A nanobody against a helix-turn-helix protein from Burkholderiales

A tyrosine on a target helix is the landmark of this site. Its broad aromatic ring offers a greasy surface, its backbone offers hydrogen-bonding groups, and charged residues of both signs surround it. A binder that settles here must cover the ring and answer those charges. The target is a helix-turn-helix protein from Burkholderiales, a fold best known for binding DNA, and the chain shown may be only one domain of it. The binder is a nanobody, a single antibody domain that reaches its target mainly through three loops, CDR1 to CDR3. Nothing here was tested at the bench: the structures and every effect on binding are a model's predictions.

Target sequence: MLLNFTITPTRLIDLAKYKSGMELQEMAQELGYDKTRITKLKNGKCALTPTEVKYYADKAGLPFEQTICELELWKNPAAAKVWGVELSAANP

Starting nanobody sequence: EVQLVESGGGLVQAGESLRLSCAASGSLAAFSSVGWYRQPPGKQREGVAAIFSDGTIFYAESVKGRFAISKANAKNTVYLQMNSLRPEDTAVYYCKVSLNDVGYWGQGTQVTVSS

The predicted pose of the binder on its target:
């Protein structure tokens, strides 16, 4: 499976907003989150929980397992070595 | 409250172009996103193009290379340039903007592309 480093938390949320036509507040309310979490998500400075990744990936039409792995590799590229994933396979 | 008025729709032949306009009552610079959606006959509404405040632009795969979204902040207007139109582009086109985490939708403008 090829992995791609281009997804970020902000881009995932924006793609979810675009694909669904929903606002972040509407999506966060479906998750049961309050205004404090919504503000942190808007700033793009907090890591997404696995539940959030699943939710936003579904809204964005992206596969959950690939998305959560790509976000982890974006945050910590060394994780590819631990997982035994070949990063060079994303280039062919 | 933001009010949006779409214009520029109509009947055209395949291969022709149209430019849609969406005039907003608020300042475009204040919107976190602006975009266009469409609802083809008998189908669900789908995203066409959007601009986010960080400059990120999304297009539906079916319109990439043919459609271009833009905005003119001085005129508070969002545009959709639609080139090389195809019959499958026939739909009601809606403008959408986001302000303070609230989405506002226009009433839609019909685009019909005949073969």
């Amino acid at each position: 499976m090829l992995l791609n480093f281009t997804i970020t938390p902000t881009r995932l949320i924006d793609l979810a907003k675009y694909k669904s036509g929903m606002e972040l507040q509407e999506m966060a309310q479906e998750l049961g989150y309050d205004k404090t979490r919504i503000t942190k998500l808007k700033n793009g400075k907090c890591a997404l929980t696995p539940t959030e990744v699943k939710y936003y990936a579904d809204k964005a039409g992206l596969p959950f397992e690939q998305t959560i792995c790509e976000l982890e590799l974006w945050k910590n590229p060394a994780a590819a070595k631990v997982w035994g994933v070949e990063l060079s396979a994303a280039n062919p | 409250e933001v009010q949006l008025v779409e214009s520029g729709g109509g009947l055209v032949q395949a291969g022709e172009s149209l430019r849609l306009s969406c005039a907003a009552s608020g300042s475009l610079a204040a919107f976190s996103s602006v975009g266009w959606y469409r609802q083809p006959p008998g189908k669900q509404r789908e995203g066409v193009a959007a601009i986010f405040s960080d400059g990120t632009i999304f297009y539906a795969e079916s319109v990439k290379g043919r459609f271009a979204i833009s905005k003119a902040n001085a005129k508070n207007t969002v545009y959709l340039q639609m080139n090389s139109l195809r019959p499958e582009d026939t739909a009601v086109y809606y403008c959408k903007v986001s302000l303070n985490d609230v989405g506002y939708w226009g009433q839609g403008t019909q685009v019909t592309v005949s073969s």

Residues are numbered sequentially along each chain, not by an antibody scheme. The landmark is the target's Tyr18. Asp14, Leu15 and Lys17 lie on the same helix, Gly21 to Glu23 form the loop after it, and Lys42 sits on a later helix. In the starting model, the binder's Phe52 and Phe58, both in CDR2, pack against this helix, and Ala50 packs on Tyr18. The backbones of binder residues Val48 and Ala60 hydrogen-bond to Tyr18, while the side chain of Tyr37 reaches that residue's backbone. In CDR3, Lys96 pairs with the target's Glu23 and Asp101 with its Lys42. This starting design is the first parent sequence.

The first candidate combines two swaps, Phe58 to Val in CDR2 and Ser98 to His in CDR3. In the parent sequence, Phe58 packs on the target's Asp14, Leu15 and Tyr18, and Ser98 hydrogen-bonds to its Glu23. The double variant is predicted to bind the target far worse, so the parent stays. The model offers no interface reliable enough to read for either new side chain. Valine is smaller than phenylalanine and has no ring, which probably leaves the helix less well covered, but the pair cannot be separated here.

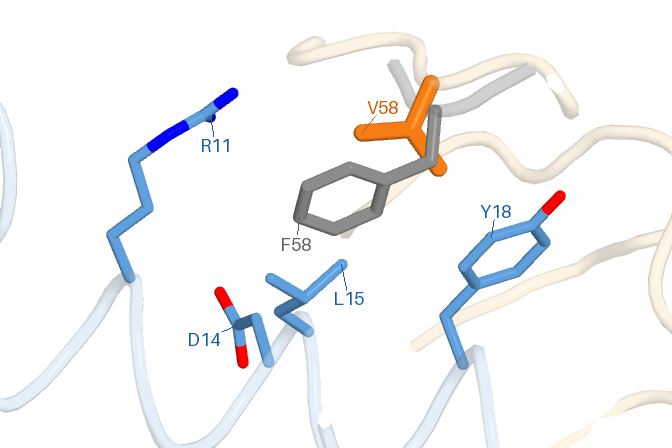
Phe58 to Val laid onto the parent's pose, with the old side chain in gray, the new one in orange and the target's Arg11, Asp14, Leu15 and Tyr18 in blue. Only one of the repeated predictions is pictured each time, with dashes for its possible hydrogen bonds; the description keeps to bonds found in a majority of the models.

The next candidate makes a single swap at the same place, Phe58 to Ile, against the same three target residues. When introduced into this binder, it is predicted to impair binding to the target, and the parent is kept. The new contacts cannot be read with confidence. Isoleucine is greasy but not aromatic, so a likely reason is the loss of the flat ring beside Tyr18.

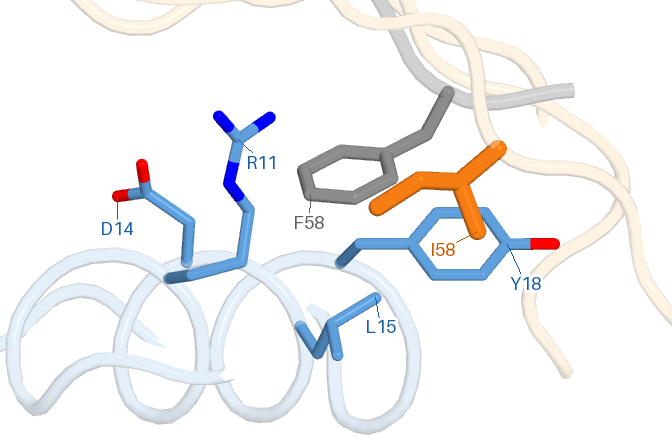
Phe58 to Ile beside the target's Arg11, Asp14, Leu15 and Tyr18.

Phe58 to Leu asks the question again with a more flexible greasy side chain, facing the same Asp14, Leu15 and Tyr18 of the target. Introduce it and what you get is a predicted decline in binding; the parent sequence stands. Once more the modelled interface is too uncertain to interpret. Leucine keeps the greasy character but not the ring, which suggests that greasiness alone does not suffice here.

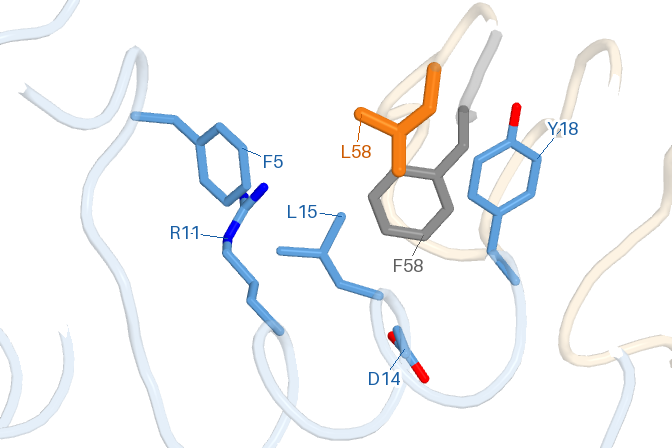
Phe58 to Leu, drawn with the target's Phe5, Arg11, Asp14, Leu15 and Tyr18.

Attention moves to CDR3 with Lys96 to Asn. The side chain of Lys96 hydrogen-bonds to the backbone of the target's Gly21 and forms a salt bridge with its Glu23. Status of this swap: predicted affinity is strongly diminished versus the parent sequence, which is retained. No trustworthy placement emerges for Asn96. Asparagine is shorter and carries no charge, so it cannot replace the salt bridge to Glu23, and that is the probable cost.

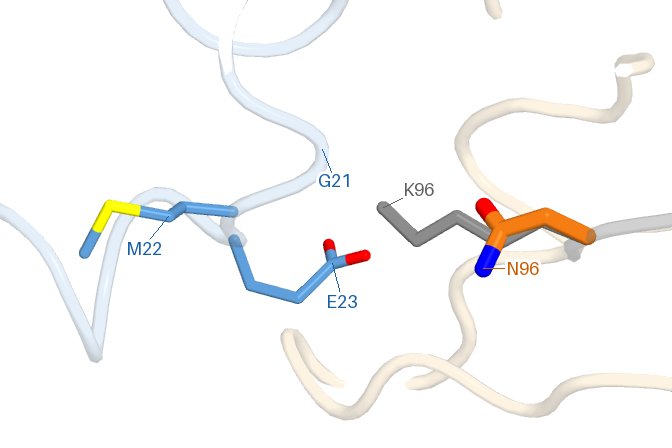
Lys96 to Asn laid onto the parent's pose, near the target's Gly21, Met22 and Glu23.

The following candidate pairs Asp54 to Tyr with Tyr59 to Leu, both in CDR2. Asp54 sits close to the target's Asp14, two negative charges near each other, while Tyr59 only grazes Tyr18. The double variant is predicted to bind about as well as the parent, with no clear gain or loss, and it is not carried forward. Tyr54 finds no lasting contact on the target, and Leu59 still only grazes Tyr18. Removing the unfavorable charge may help little if nothing takes its place, though the second swap could mask an effect.

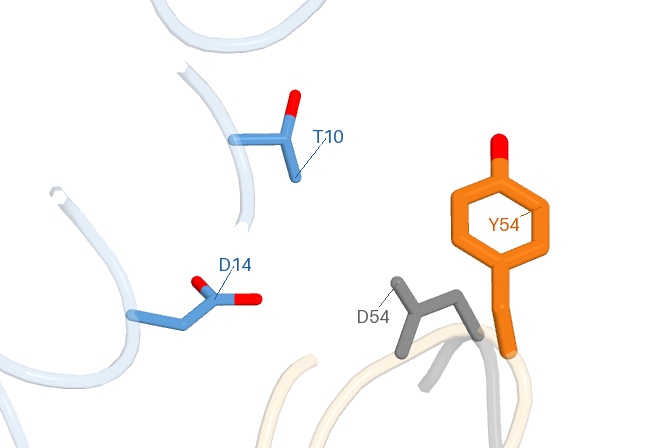
Asp54 to Tyr near the target's Thr10 and Asp14.

Phe58 to Asp now comes together with Gly103 to Gln in CDR3. Phe58 has its familiar packing on the target's Asp14, Leu15 and Tyr18; Gly103 makes only slight contact with Glu23. When introduced into this binder, the pair is predicted to impair binding severely, and the parent is unchanged. Neither new residue can be placed dependably. Aspartate puts a negative charge near the target's own Asp14 and gives up the greasy ring, a plausible source of trouble, although Gln103 may contribute.

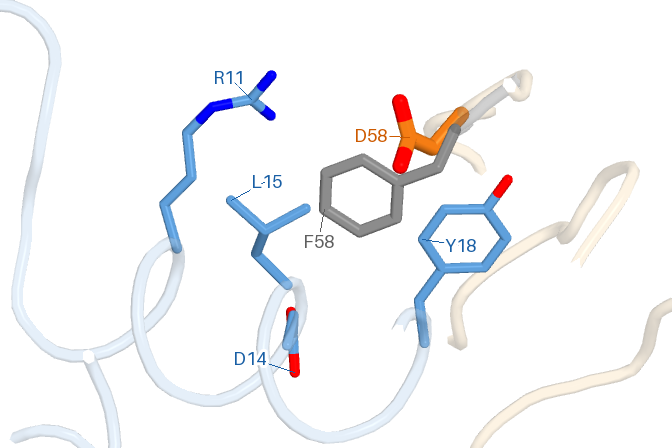
Phe58 to Asp laid onto the parent's pose, with the target's Arg11, Asp14, Leu15 and Tyr18.

Asp54 to Ser returns to the aspartate that faces the target's Asp14 with like charge. Introduce it and what you get is a predicted improvement in binding, so this variant becomes the parent sequence. Ser54 now hydrogen-bonds to Asp14. The small, neutral, polar side chain probably helps by turning a repulsive neighbor into a partner.

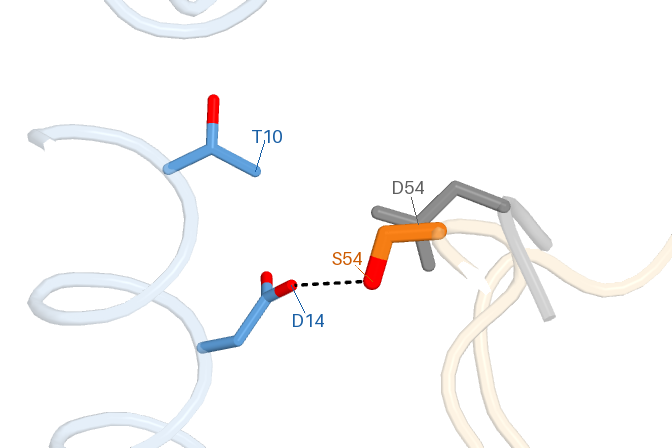
Asp54 to Ser near the target's Thr10 and Asp14.

With Ser54 in place, Phe58 to Tyr tests a side chain that keeps the ring and adds a hydroxyl. Phe58 still packs on the target's Asp14, Leu15 and Tyr18. Status of this swap: predicted affinity is diminished versus the parent sequence, which stays. The model gives no firm view of the new contacts. Since the hydroxyl is the only addition, the likeliest explanation is that this greasy spot tolerates the extra polar group poorly.

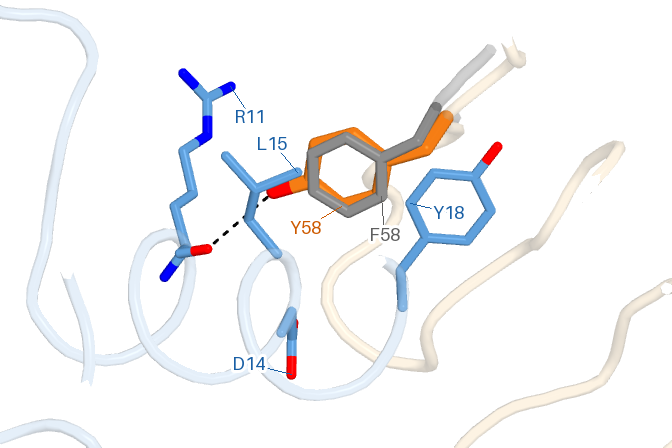
Phe58 to Tyr beside the target's Arg11, Asp14, Leu15 and Tyr18.

Two CDR2 swaps follow together, Ser54 to Tyr and Thr56 to Ile. Ser54 holds the hydrogen bond to the target's Asp14, and Thr56 lies at the edge of Arg11 with little contact. The double variant is predicted to bind the target worse, and the parent is kept. Its interface is not modelled well enough to describe. Tyrosine is much larger than serine and may not preserve the small residue's hydrogen bond, but the share owed to Ile56 is unknown.

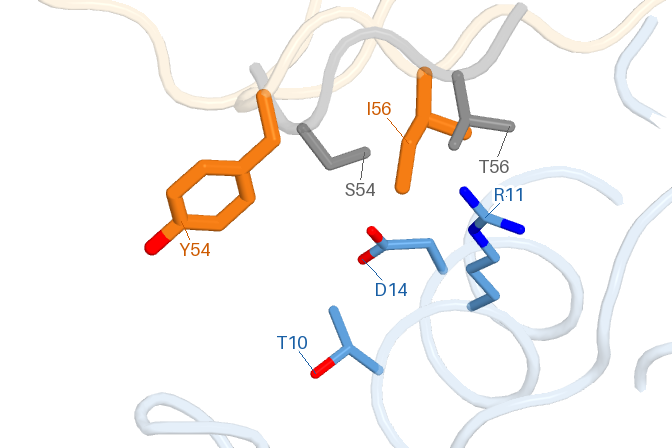
Ser54 to Tyr and Thr56 to Ile near the target's Thr10, Arg11 and Asp14.

The next candidate joins Ala50 to Met in CDR2 with Ser98 to Ala in CDR3. Ala50 packs on the target's Tyr18, and Ser98 hydrogen-bonds to Glu23. When introduced into this binder, the pair is predicted to improve binding to the target, and it is carried forward as the new parent. Met50 still packs on Tyr18, and Ala98 packs on Glu23 without the hydrogen bond. Nearby, Lys96 also packs on Glu23, while Asp101 gains contact with Leu24 and a backbone hydrogen bond with Gln25. Methionine's longer greasy side chain can cover more of the tyrosine, a reasonable but unproven cause, since the swaps came together.

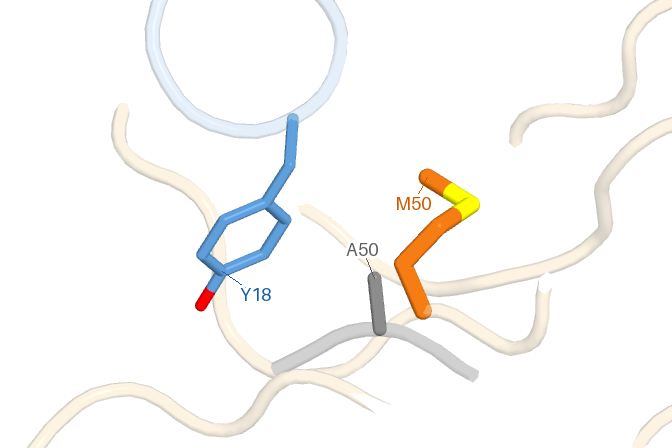
Ala50 to Met against the target's Tyr18.

Ser33 to Asp in CDR1 is then combined with Phe52 to Met in CDR2. Ser33 has only a marginal contact with the target's Glu23, whereas Phe52 packs on Asp14, Lys17 and Tyr18. Introduce both and what you get is a predicted improvement in binding; this double variant becomes the parent sequence. Asp33 forms a salt bridge with Lys17, though it also lies near the like-charged Glu23. Met52 keeps Asp14 and Lys17 but gives up Tyr18. The new salt bridge is the most obvious gain, yet Met52 may also matter.

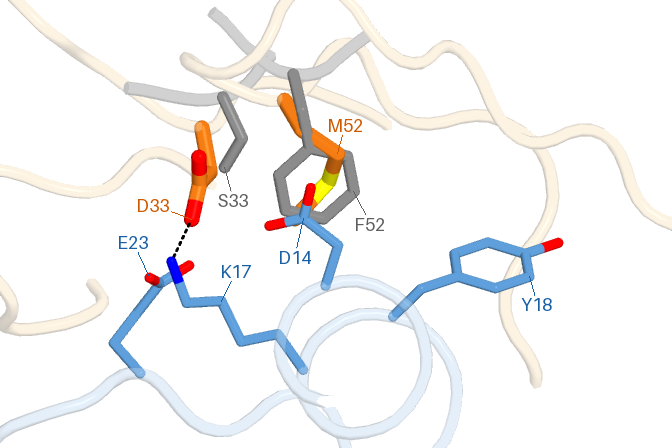
Ser33 to Asp and Phe52 to Met, with the target's Asp14, Lys17, Tyr18 and Glu23.

Asp101 to Gln changes the CDR3 residue that forms a salt bridge with the target's Lys42, packs on Leu24, Gln25 and Lys42, and shares a backbone hydrogen bond with Gln25. Status of this swap: predicted affinity is diminished versus the parent sequence, which is retained. Gln101 keeps Leu24, Gln25 and the backbone bond but loses Lys42, and Asp33 no longer packs on Glu23. Glutamine is neutral, so the missing charge pair is the likely reason.

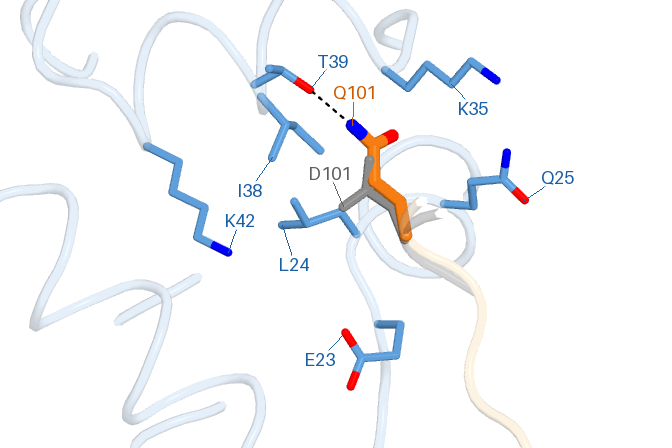
Asp101 to Gln among the target's Glu23, Leu24, Gln25, Lys35, Ile38, Thr39 and Lys42.

Asp33 to Asn now comes with Met52 to Phe, which restores the original residue at position 52. Asp33 is bridged to the target's Lys17 and packs on Glu23; Met52 packs on Asp14 and Lys17. The double variant is predicted to bind the target worse, and the parent stays. Asn33 hydrogen-bonds to Glu23 but has no salt bridge with Lys17, while Phe52 regains Tyr18. The recovered aromatic contact evidently does not make up the difference, and the lost charge at position 33 is a probable factor.

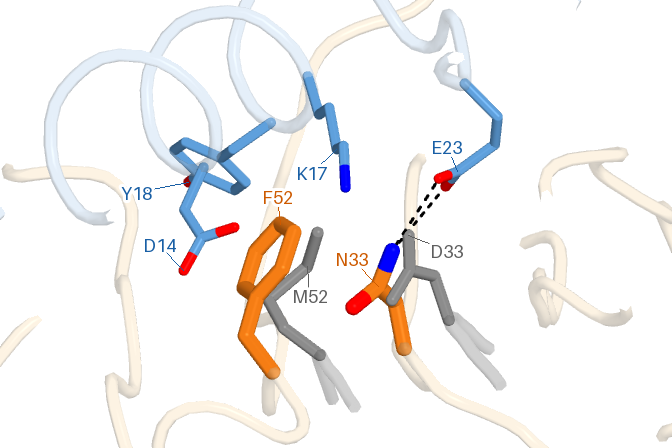
Asp33 to Asn and Met52 to Phe, with the target's Asp14, Lys17, Tyr18 and Glu23.

Asp33 to Tyr is tried alone, replacing the partner of the target's Lys17 with a large aromatic side chain. When introduced into this binder, it is predicted to impair binding severely, and the parent is unchanged. Tyr33 has no dependable modelled position. It is bulkier than aspartate and lacks the negative charge that suits Lys17; either could be to blame.

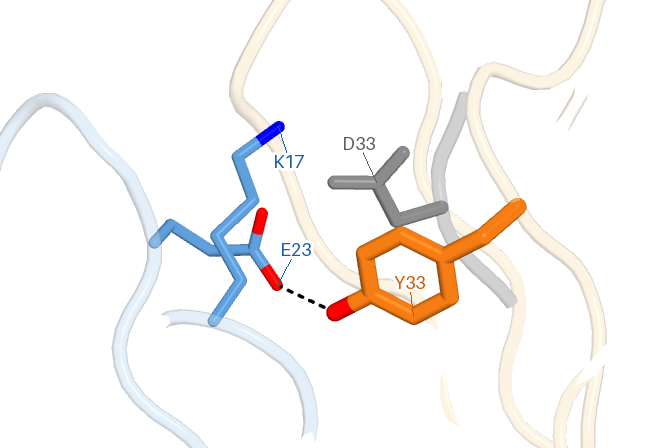
Asp33 to Tyr near the target's Lys17 and Glu23.

Asp33 to His is paired with Ser54 to Asn, touching both the salt bridge to the target's Lys17 and the hydrogen bond to Asp14. Introduce the two and what you get is a large predicted decline in binding, so neither is kept. His33 hydrogen-bonds to and packs on Glu23 but leaves Lys17 without its bridge, and Asn54 finds no stable partner. The backbone bond from Gly47 to Tyr18 and Met52's packing on Lys17 also vanish. Histidine offers no negative charge to Lys17, which probably accounts for part of the loss.

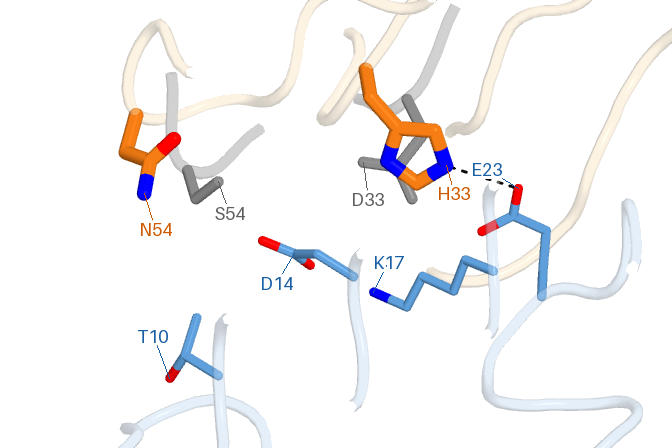
Asp33 to His and Ser54 to Asn, with the target's Thr10, Asp14, Lys17 and Glu23.

Another pair joins Asp33 to Tyr with Phe58 to Leu, replacing the partner of the target's Lys17 and the ring that packs on Asp14, Leu15 and Tyr18. Status of this pair: predicted affinity is greatly diminished versus the parent sequence, which remains. The contacts cannot be read reliably. The result fits the loss of both a charge and an aromatic ring, without showing how much each costs.

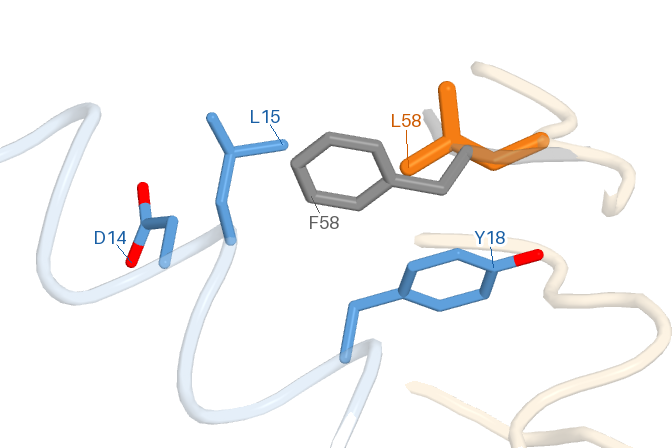
Phe58 to Leu beside the target's Asp14, Leu15 and Tyr18.

The last candidate combines Asp33 to Pro with Phe58 to Tyr, at the same two positions. The double variant is predicted to bind the target far worse, and the parent is kept. Pro33 still packs on Glu23 but cannot bridge to Lys17. Tyr58 holds Leu15 and Tyr18 but loses Asp14, and Gly47's backbone bond to Tyr18 is gone. The missing charge at position 33 is a likely contributor, with the added hydroxyl at 58 perhaps another.

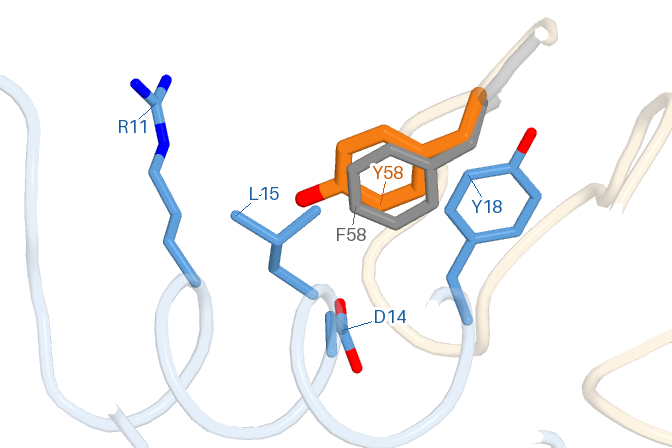
Phe58 to Tyr beside the target's Arg11, Asp14, Leu15 and Tyr18.

The overall best is therefore the parent sequence that carries Ser33 to Asp, Ala50 to Met, Phe52 to Met, Asp54 to Ser and Ser98 to Ala. It is predicted to bind far better than the starting design, though its modelled interface earns only moderate confidence.

Final nanobody sequence: EVQLVESGGGLVQAGESLRLSCAASGSLAAFSDVGWYRQPPGKQREGVAMIMSSGTIFYAESVKGRFAISKANAKNTVYLQMNSLRPEDTAVYYCKVALNDVGYWGQGTQVTVSS

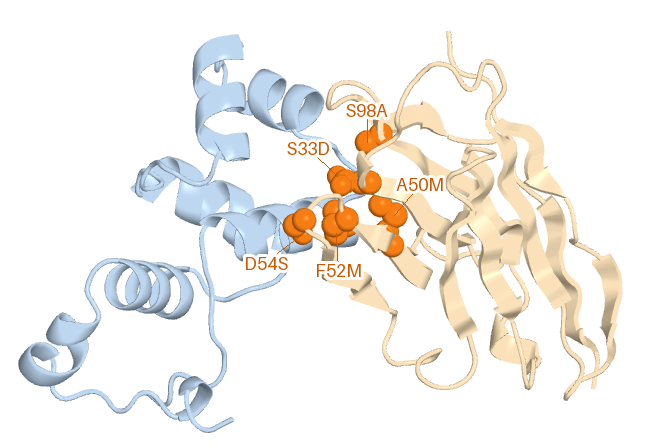
The whole final complex, with the target in pale blue, the binder in pale orange and the side chains that differ from the start as orange spheres.

What this target wants, as far as the predictions go, is a greasy cover over its helix framed by well-matched charges. They favor phenylalanine at binder position 58, against the target's Asp14, Leu15 and Tyr18: valine, isoleucine, leucine, aspartate and tyrosine all fare worse, alone or in company, so neither greasiness nor a ring is enough by itself. They favor a positive, long side chain at 96 for Glu23 and a negative one at 101 for Lys42, each supported by one single swap.

At position 33 they favor aspartate, facing Lys17. It arrived alongside Met52, but tyrosine alone is much worse, and asparagine, histidine and proline do no better in pairs. At 54 they favor a small, neutral, polar residue that can hydrogen-bond to Asp14. Serine does this, while aspartate brings like charge and tyrosine or asparagine, tried only in pairs, shows no steady contact. Methionine at 50 and 52 and alanine at 98 belong to the best design, but their separate merits remain unsettled. The choices to avoid are a negative charge beside Asp14, the loss of a charge partner for Lys17, Glu23 or Lys42, and any trimming or polar decoration of the ring at 58.